Designing a nanobody against a VapC45 PIN-like domain protein

The target is the VapC45 PIN-like domain-containing protein from Hyphomicrobiales: MKLLVDHNLSPAIARALQPLYPDHTFQALKDRFPPDTSDVDWMTELDRESGWAVLTKDLRIQSRPHERLALDRSKIVFFFLEGAWRKYSVPEAAARLIRLVPLMAKTVDIADRGRFALPINAGSKLRPHRD

The starting nanobody, numbered sequentially along its chain, is: DVQLQESGGGSVQAGGSLTLSCTASGLDFRRYIMGWYRQAPGKERELIATIASRGFPVYKDSVQGRFIITRDNTGDNTKSTVTLQMNRLKPEDTAVYYCNTLDRRTGEETWGQGTRVTVSS

A model of the two together, with the target as the first chain:
């Protein structure tokens, strides 16, 4: 699995996960792309490579047709950190994410695209993200 | 101030090709998303192709594989030319085509005057 950590999350999350899962790739959006990279550009660039997913609190993709078209055409899996996730410190979020990497990797293996709410506990099921 | 200049268009028989061009000037194009909309008679204006500064195109399903959008920026990013190569044209492609720019910083859009494309069977 290749996981991009969105700019609304700490880059430290990607850096903490990488040593524990050497067979996966974890990158922060802030570290991979220039700070003014459009959503159209980074989504289309990720879509050129298979196996990318995005971890985010929300998609800051506006309702603008250009960004919506890029999102709709992309083959990217999105994992959303909703509800109780918003209250966790960076170390606590990272500790929980360590246990969830296998679930995320399995989802990326079987889905070309999708928007999923990531559960708090690794034994729980993924649920569809509601817009 | 963004200035748009469109060119191309006209009439062609089904199966033919046309090239539309749009030159935008007076901005830093690294911040701008460019695209082509079309409006067929009696229908809503629809985005059919878009391209941001890194030059990777995105297409609506109805034109994927037939239309090619490309973007060429000047070295100082004060001008950008977007080209829409329209191949294997169908009567359903008959519309007024509009060049569009979106400033990602402000959300402001600039529109071309519209270029008529007519495809006869």
């Amino acid at each position: 699995m290749k996981l991009l950590v969105d700019h609304n999350l700490s880059p430290a999350i990607a850096r903490a996960l990488q040593p524990l899962y050497p067979d996966h790739t974890f990158q922060a959006l802030k570290d991979r792309f220039p700070p003014d990279t459009s959503d159209v550009d980074w989504m289309t660039e990720l879509d050129r490579e298979s196996g990318w997913a995005v971890l985010t609190k929300d998609l800051r993709i506006q309702s603008r047709p250009h960004e919506r078209l890029a999102l709709d055409r992309s083959k990217i899996v999105f994992f959303f950190l909703e509800g109780a996730w918003r209250k966790y410190s960076v170390p606590e979020a990272a500790a929980r994410l360590i246990r969830l990497v296998p679930l995320m990797a399995k989802t990326v293996d079987i889905a070309d695209r999708g928007r999923f709410a990531l559960p708090i506990n690794a034994g729980s099921k993924l649920r569809p993200h509601r817009d | 101030d963004v200035q748009l200049q469109e060119s191309g268009g006209g009439s062609v028989q089904a199966g033919g090709s046309l090239t539309l061009s749009c030159t935008a000037s007076g901005l830093d194009f690294r911040r701008y998303i460019m695209g082509w909309y079309r409006q067929a008679p009696g229908k809503e204006r629809e985005l059919i192709a878009t391209i941001a500064s890194r030059g990777f195109p995105v297409y609506k399903d109805s034109v994927q594989g037939r239309f090619i959008i490309t973007r060429d920026n000047t070295g100082d990013n004060t001008k950008s030319t977007v080209t829409l190569q329209m191949n294997r044209l169908k009567p359903e492609d008959t519309a007024v085509y509009y060049c569009n720019t979106l400033d990602r910083r402000t959300g402001e859009e600039t529109w071309g005057q519209g270029t008529r494309v007519t495809v006869s069977s």

All structures and binding effects described here are computed predictions, not measurements.

What does R54→P/Y59→F, in CDR2, do to the starting design?

Result: The pair is predicted to be severely damaging, and the starting design remains the template. R54 had formed a salt bridge with target E45 and a backbone hydrogen bond to D41, while Y59's backbone bonded to target R73. The variant cannot be placed reliably. Proline removes a positive charge and a backbone NH, a plausible cause, though the two substitutions are not separated.

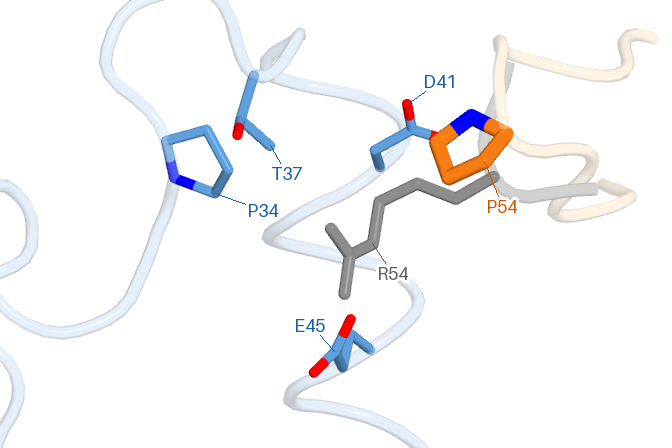
R54→P, laid onto the earlier pose near target D41 and E45, with the old side chain gray, the new one orange and target residues blue. Here and below, any dashes link polar atoms that lie close in one sampled model; some don't hold up in repeat predictions, and the text doesn't count them.

How does S53→E/R54→V fare in the same loop?

Result: This too is predicted to be very damaging, and the template stands. Both original residues hydrogen-bonded to target D41, and the variant has no dependable binding pose. Adding a carboxylate while removing arginine probably sets the loop against the acidic D41 and E45.

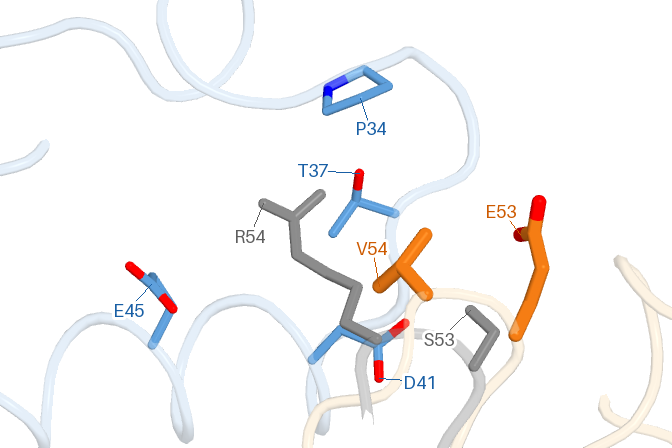
S53→E/R54→V near target D41 and E45.

What follows from A52→Q/F56→Q/V58→D in CDR2, joined by N100→S in CDR3?

Result: A strongly damaging effect is predicted, so none is kept. In the template, A52 rests on target V40, F56 on R48, and V58 on L69, A70 and R73, while N100 hydrogen-bonds to H66. The variant's placement is uncertain. Putting polar or charged groups at largely nonpolar contacts may be costly, but no single substitution can be blamed.

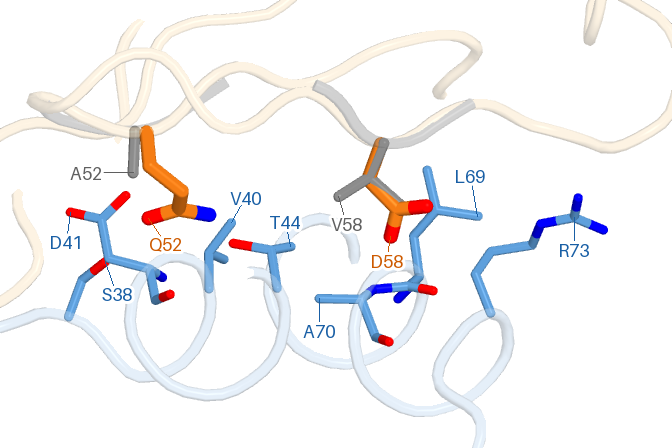
V58→D and A52→Q, laid onto the earlier pose near target V40, L69, A70 and R73.

What is the effect of F56→S/L102→E, spanning CDR2 and CDR3?

Result: The variant is predicted to be highly advantageous and becomes the template. Where F56 leaned on target R48, the small serine sits against T44. E102 keeps leucine's contacts with target R64 and H66, despite lying near the like-charged E67. Binder T50 gains a hydrogen bond to H66 and contact with L69, and R104 gains a backbone bond to R64, while R54 loses its salt bridge to E45. Removing the bulky ring may let the binder seat more closely.

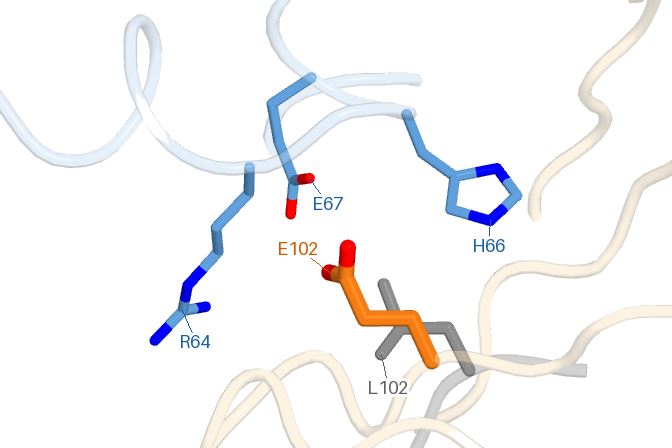
L102→E beside target R64, H66 and E67.

How does this template respond to N100→H/G107→W in CDR3?

Result: The pair is predicted to be tolerated, with no real change, and is not adopted. Histidine preserves the hydrogen bond to target H66, and tryptophan lies against R64 and E67, where glycine only grazed R64. Lost contacts from binder I33 to target S38 and V40, and R54's lost backbone bond to D41, may offset the added surface.

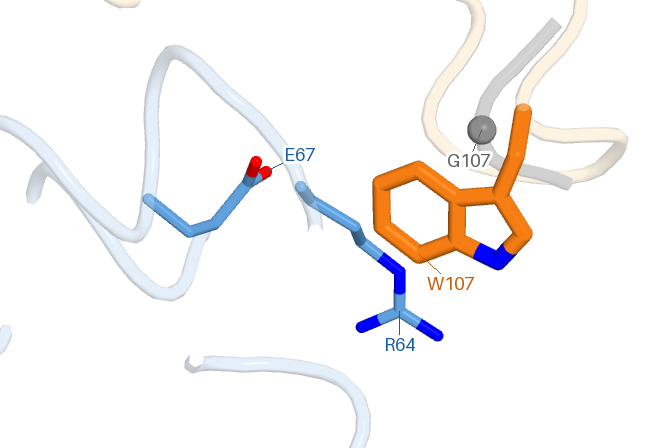
G107→W beside target R64 and E67.

What happens with A52→T/E102→L/R104→Y/E109→S, mostly in CDR3?

Result: The combination is predicted to be severely damaging and is dropped. A52 had contacted target V40, E102 had met R64 and H66, and E109 had no stable partner. R104 had lain along target D36 and S38, bonding to D36's backbone. No reliable pose emerges, so the cause is unclear, though tyrosine may be a poor replacement for a flexible cation beside that acidic loop.

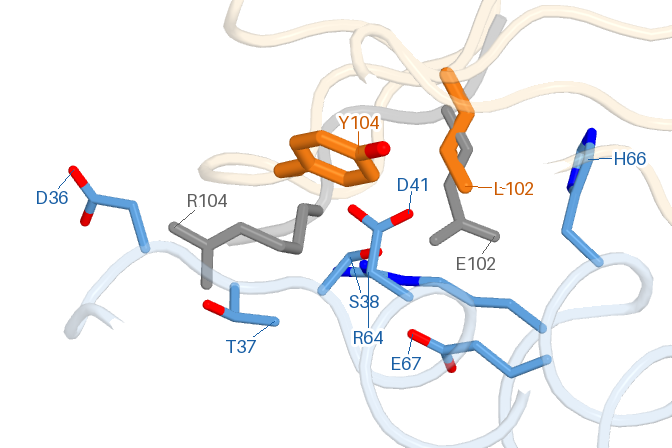
R104→Y and E102→L near target D36, S38, R64 and H66.

What about V58→P/Y59→R at the end of CDR2?

Result: Again the prediction is strongly damaging, leaving the template unchanged. V58 had nestled against target L69, A70 and R73, and Y59's backbone had bonded to R73. The variant finds no convincing position. Proline could distort this stretch of backbone, and arginine brings positive charge near R73.

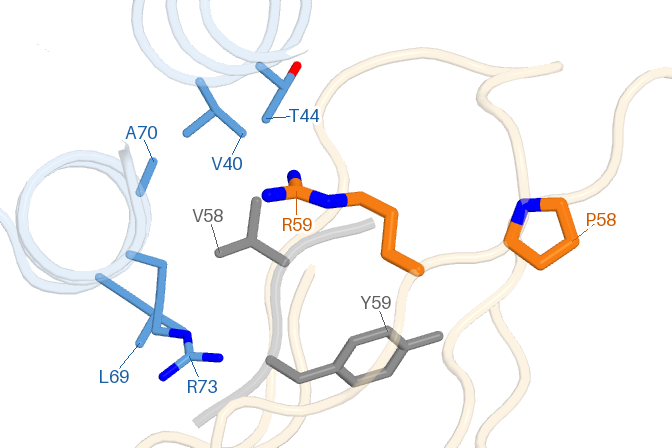
V58→P/Y59→R, laid onto the earlier pose near target L69, A70 and R73.

What does S56→N/E102→L do to CDR2 and CDR3?

Result: It is predicted to be tolerated, about level with the template, which is retained. Asparagine keeps the contact with target T44 and adds hydrogen bonds to D41, E45 and R48. Leucine still meets target R64 and H66, while binder T50 loses L69. Extra hydrogen bonds need not bring a net gain. The result also hints that E102 was not essential to the earlier improvement.

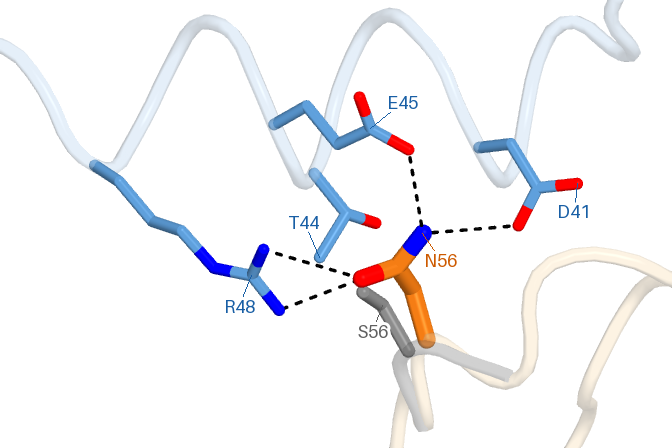
S56→N among target D41, T44, E45 and R48.

How does R54→G/S56→P/Y59→R in CDR2 fare alongside T106→I in CDR3?

Result: The set is predicted to be very damaging and is discarded. Glycine gives up R54's packing and backbone bond with target D41. P56 still touches target T44, and positions 59 and 106 keep their backbone bonds to R73 and R64. The weaker hold on D41 may matter, as may altered loop flexibility from glycine and proline.

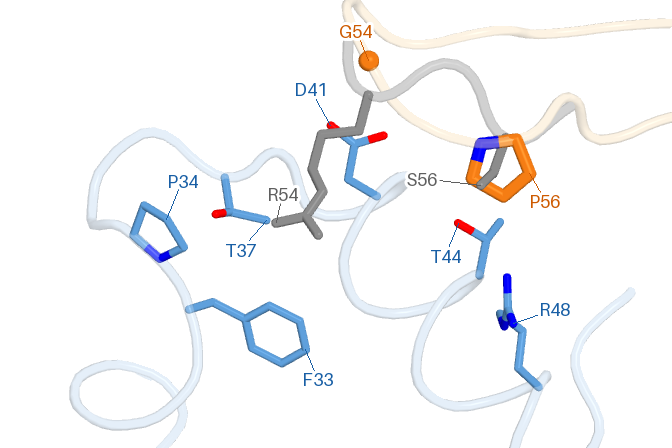
R54→G and S56→P near target D41 and T44.

What comes of replacing an arginine in each of those loops, with R54→L/R104→K?

Result: Both together are predicted to be tolerated, with no gain, so the template stays. Leucine retains the packing and backbone bond with target D41, and lysine reproduces arginine's contacts with D36, S38 and R64. Binder S53 adds a backbone bond to D41. Position 54 apparently needs no positive charge here, and lysine seems an adequate cation at 104.

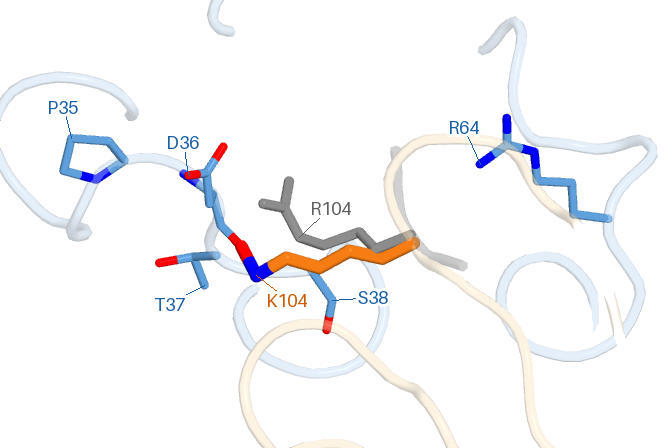
R104→K near target D36, S38 and R64.

What is the effect of I33→L/A52→S/E102→L/E109→N, across all three CDRs?

Result: This variant is predicted to be damaging and is not carried forward. L33 keeps target V40 and H66 but loses S38, and S52 adds a hydrogen bond to D41. L102 retains target R64 and H66, which N109 only brushes. Elsewhere, binder T50 loses its hydrogen bond to H66 and its contact with L69, and R54 trades its backbone bond to D41 for a salt bridge. The losses may outweigh the new polar contacts.

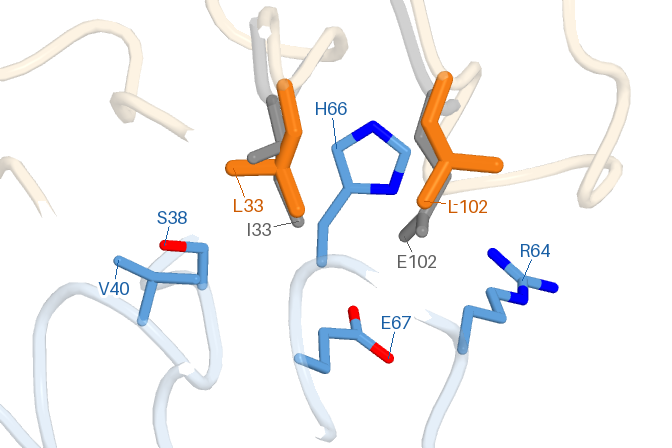
I33→L and E102→L near target V40, R64 and H66.

How does M34→S/A52→T/P57→T/D103→N, also spread over the three CDRs, compare?

Result: It is predicted to be advantageous, and all four substitutions enter the template. Alanine at 52 only touched target V40, whereas threonine also meets D41 and hydrogen-bonds to it. A methyl and a hydroxyl suit this pairing of nonpolar and acidic neighbors. Binder S56 gains a bond to D41 too, although I33 loses S38 and V40. The other three positions have little or no target contact. T52 is the most visible contributor, but it also appeared in a damaging combination and is never tested alone.

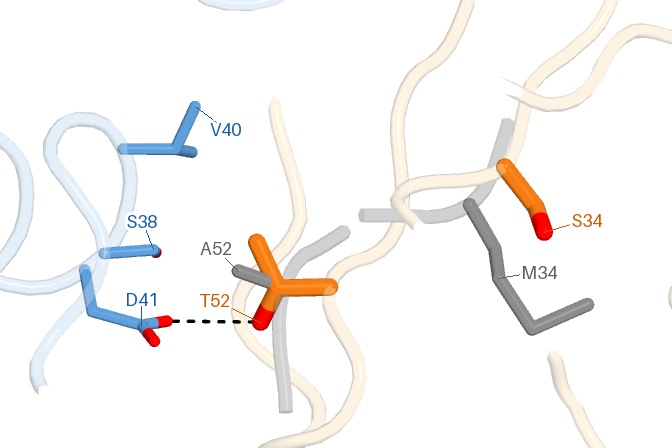
A52→T and M34→S, with target S38, V40 and D41.

What happens when D28→T/I33→L in CDR1 is combined with E102→A/G107→D in CDR3?

Result: An advantageous effect is predicted, and this variant takes over as the template. D107 forms a salt bridge with target R64, which glycine scarcely reached. L33 restores contact with target V40 while keeping H66. Alanine at 102 gives up most contact but removes the negative charge near target E67, and T28 makes no lasting contact. Binder R104 leaves D36's backbone to lie against R64 and pair with E67. Better charge matching may explain the gain, though the credit cannot be divided.

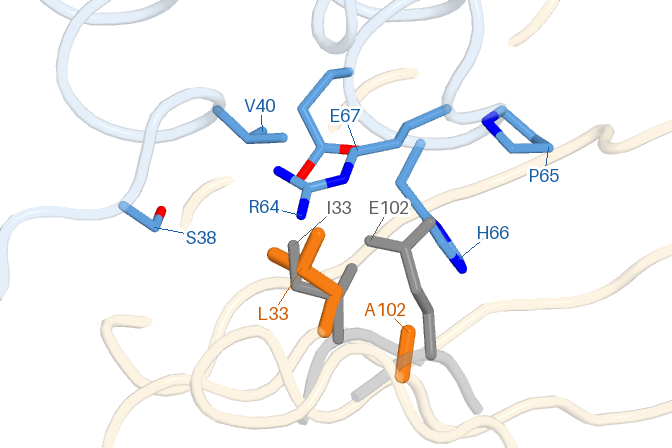
I33→L and E102→A near target V40, H66 and E67.

What does R31→L/R54→Y/R104→G/D107→S do across the three CDRs?

Result: It is predicted to be severely damaging, and the template holds. L31 still touches target D36, and Y54 lies against D41 and now E45. However, G104 loses the salt bridge to target E67, and S107 loses the one to R64. New backbone bonds from binder N103 and T106 to R64 apparently do not compensate, suggesting that the charged pairs matter.

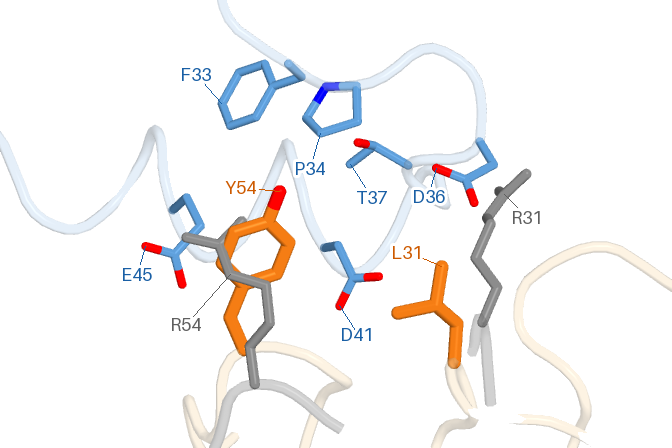
R54→Y and R31→L near target D36, D41 and E45, with the old binder laid onto the new pose.

How does T50→L/R54→Q fare in CDR2?

Result: The pair is predicted to be damaging and is set aside. Q54 contacts target D41 as arginine did. Leucine at 50 keeps touching target H66 and reaches L69, but cannot supply threonine's hydrogen bond to H66. Although binder R104 picks up a bond to that histidine, the outcome suggests that a hydroxyl serves position 50 better than extra nonpolar bulk.

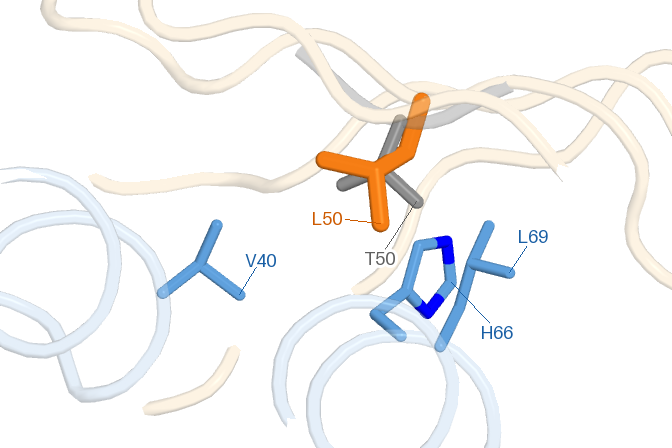
T50→L beside target H66 and L69.

What follows from R31→N/L33→Q/G35→T in CDR1, together with D107→E in CDR3?

Result: The prediction is strongly damaging, so none is adopted. R31 had touched target D36, L33 had covered V40 and H66, G35 had grazed H66, and D107 had paired with R64. The variant cannot be positioned with confidence. Glutamine may suit V40 poorly, and threonine may crowd the space near H66.

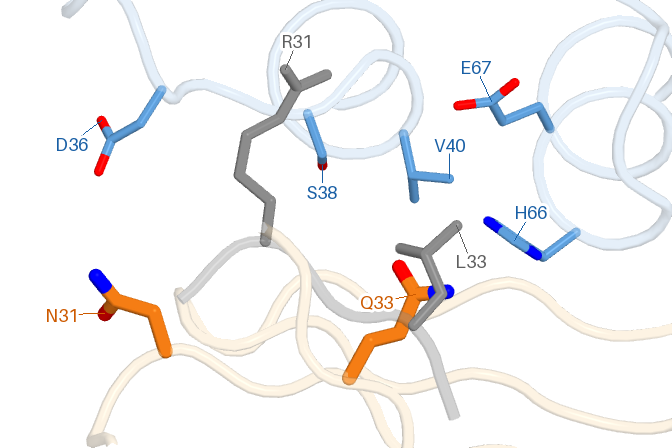
L33→Q and R31→N near target D36, V40 and H66.

What is the effect of T50→S/R54→N/V58→N in CDR2 with R104→E in CDR3?

Result: This set is predicted to be very damaging, and the template is kept. T50 had bonded to target H66, R54 had touched D41, V58 had rested on L69, A70 and R73, and R104 had paired with E67. No trustworthy pose remains. Reversing the charge facing E67 and making position 58 polar are both plausible causes.

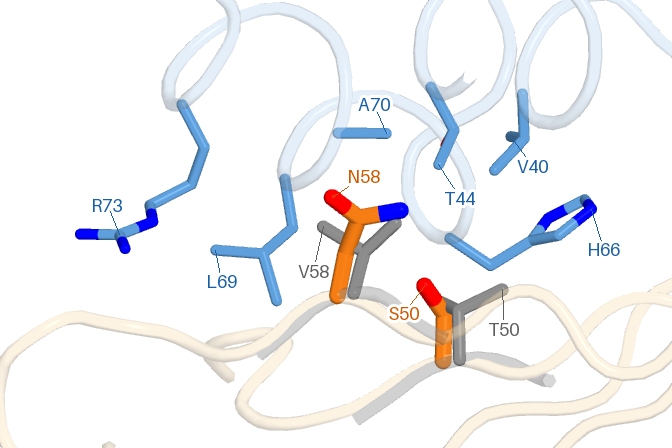
V58→N and T50→S near target H66, L69, A70 and R73.

The best design overall carries D28→T/I33→L/M34→S/A52→T/F56→S/P57→T/L102→A/D103→N/G107→D. It has a confidently modelled interface and is predicted to be highly advantageous relative to the start. Its sequence is: DVQLQESGGGSVQAGGSLTLSCTASGLTFRRYLSGWYRQAPGKERELIATITSRGSTVYKDSVQGRFIITRDNTGDNTKSTVTLQMNRLKPEDTAVYYCNTANRRTDEETWGQGTRVTVSS

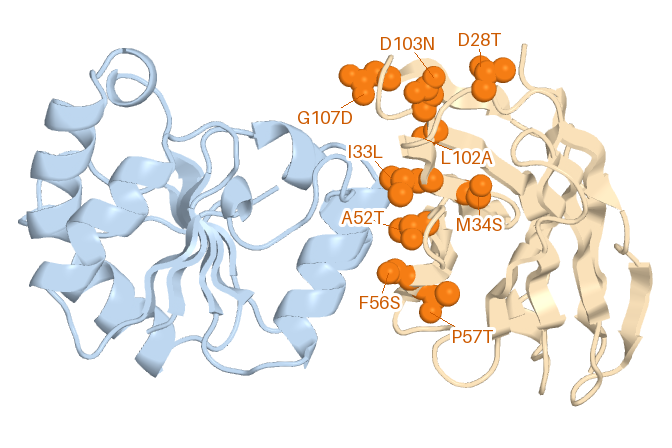
The final complex, with the target pale blue, the binder pale orange and side chains that differ from the start shown as orange spheres.

The predictions favor a binder that surrounds target H66 with both nonpolar and hydrogen-bonding groups: L33 and framework L47 for packing, and T50 and N100 for polar contact. They favor nonpolar V58 against target L69 and A70, with Y59's backbone and framework D61 holding R73. Around target V40, D41 and T44, small hydroxyl-bearing residues at binder positions 52 and 56 fare well, while position 54 accepts arginine or leucine against D41. At the edges, the favored charges are complementary: binder R30 with target D36, R104 with E67, and D107 with R64.

Because substitutions were tested in groups, the cautions are inferences. The predictions disfavor new prolines in CDR2, an acid at 53, polar replacements at 33 or 58, loss of the hydrogen bond from 50, and removal of the charges at 104 and 107.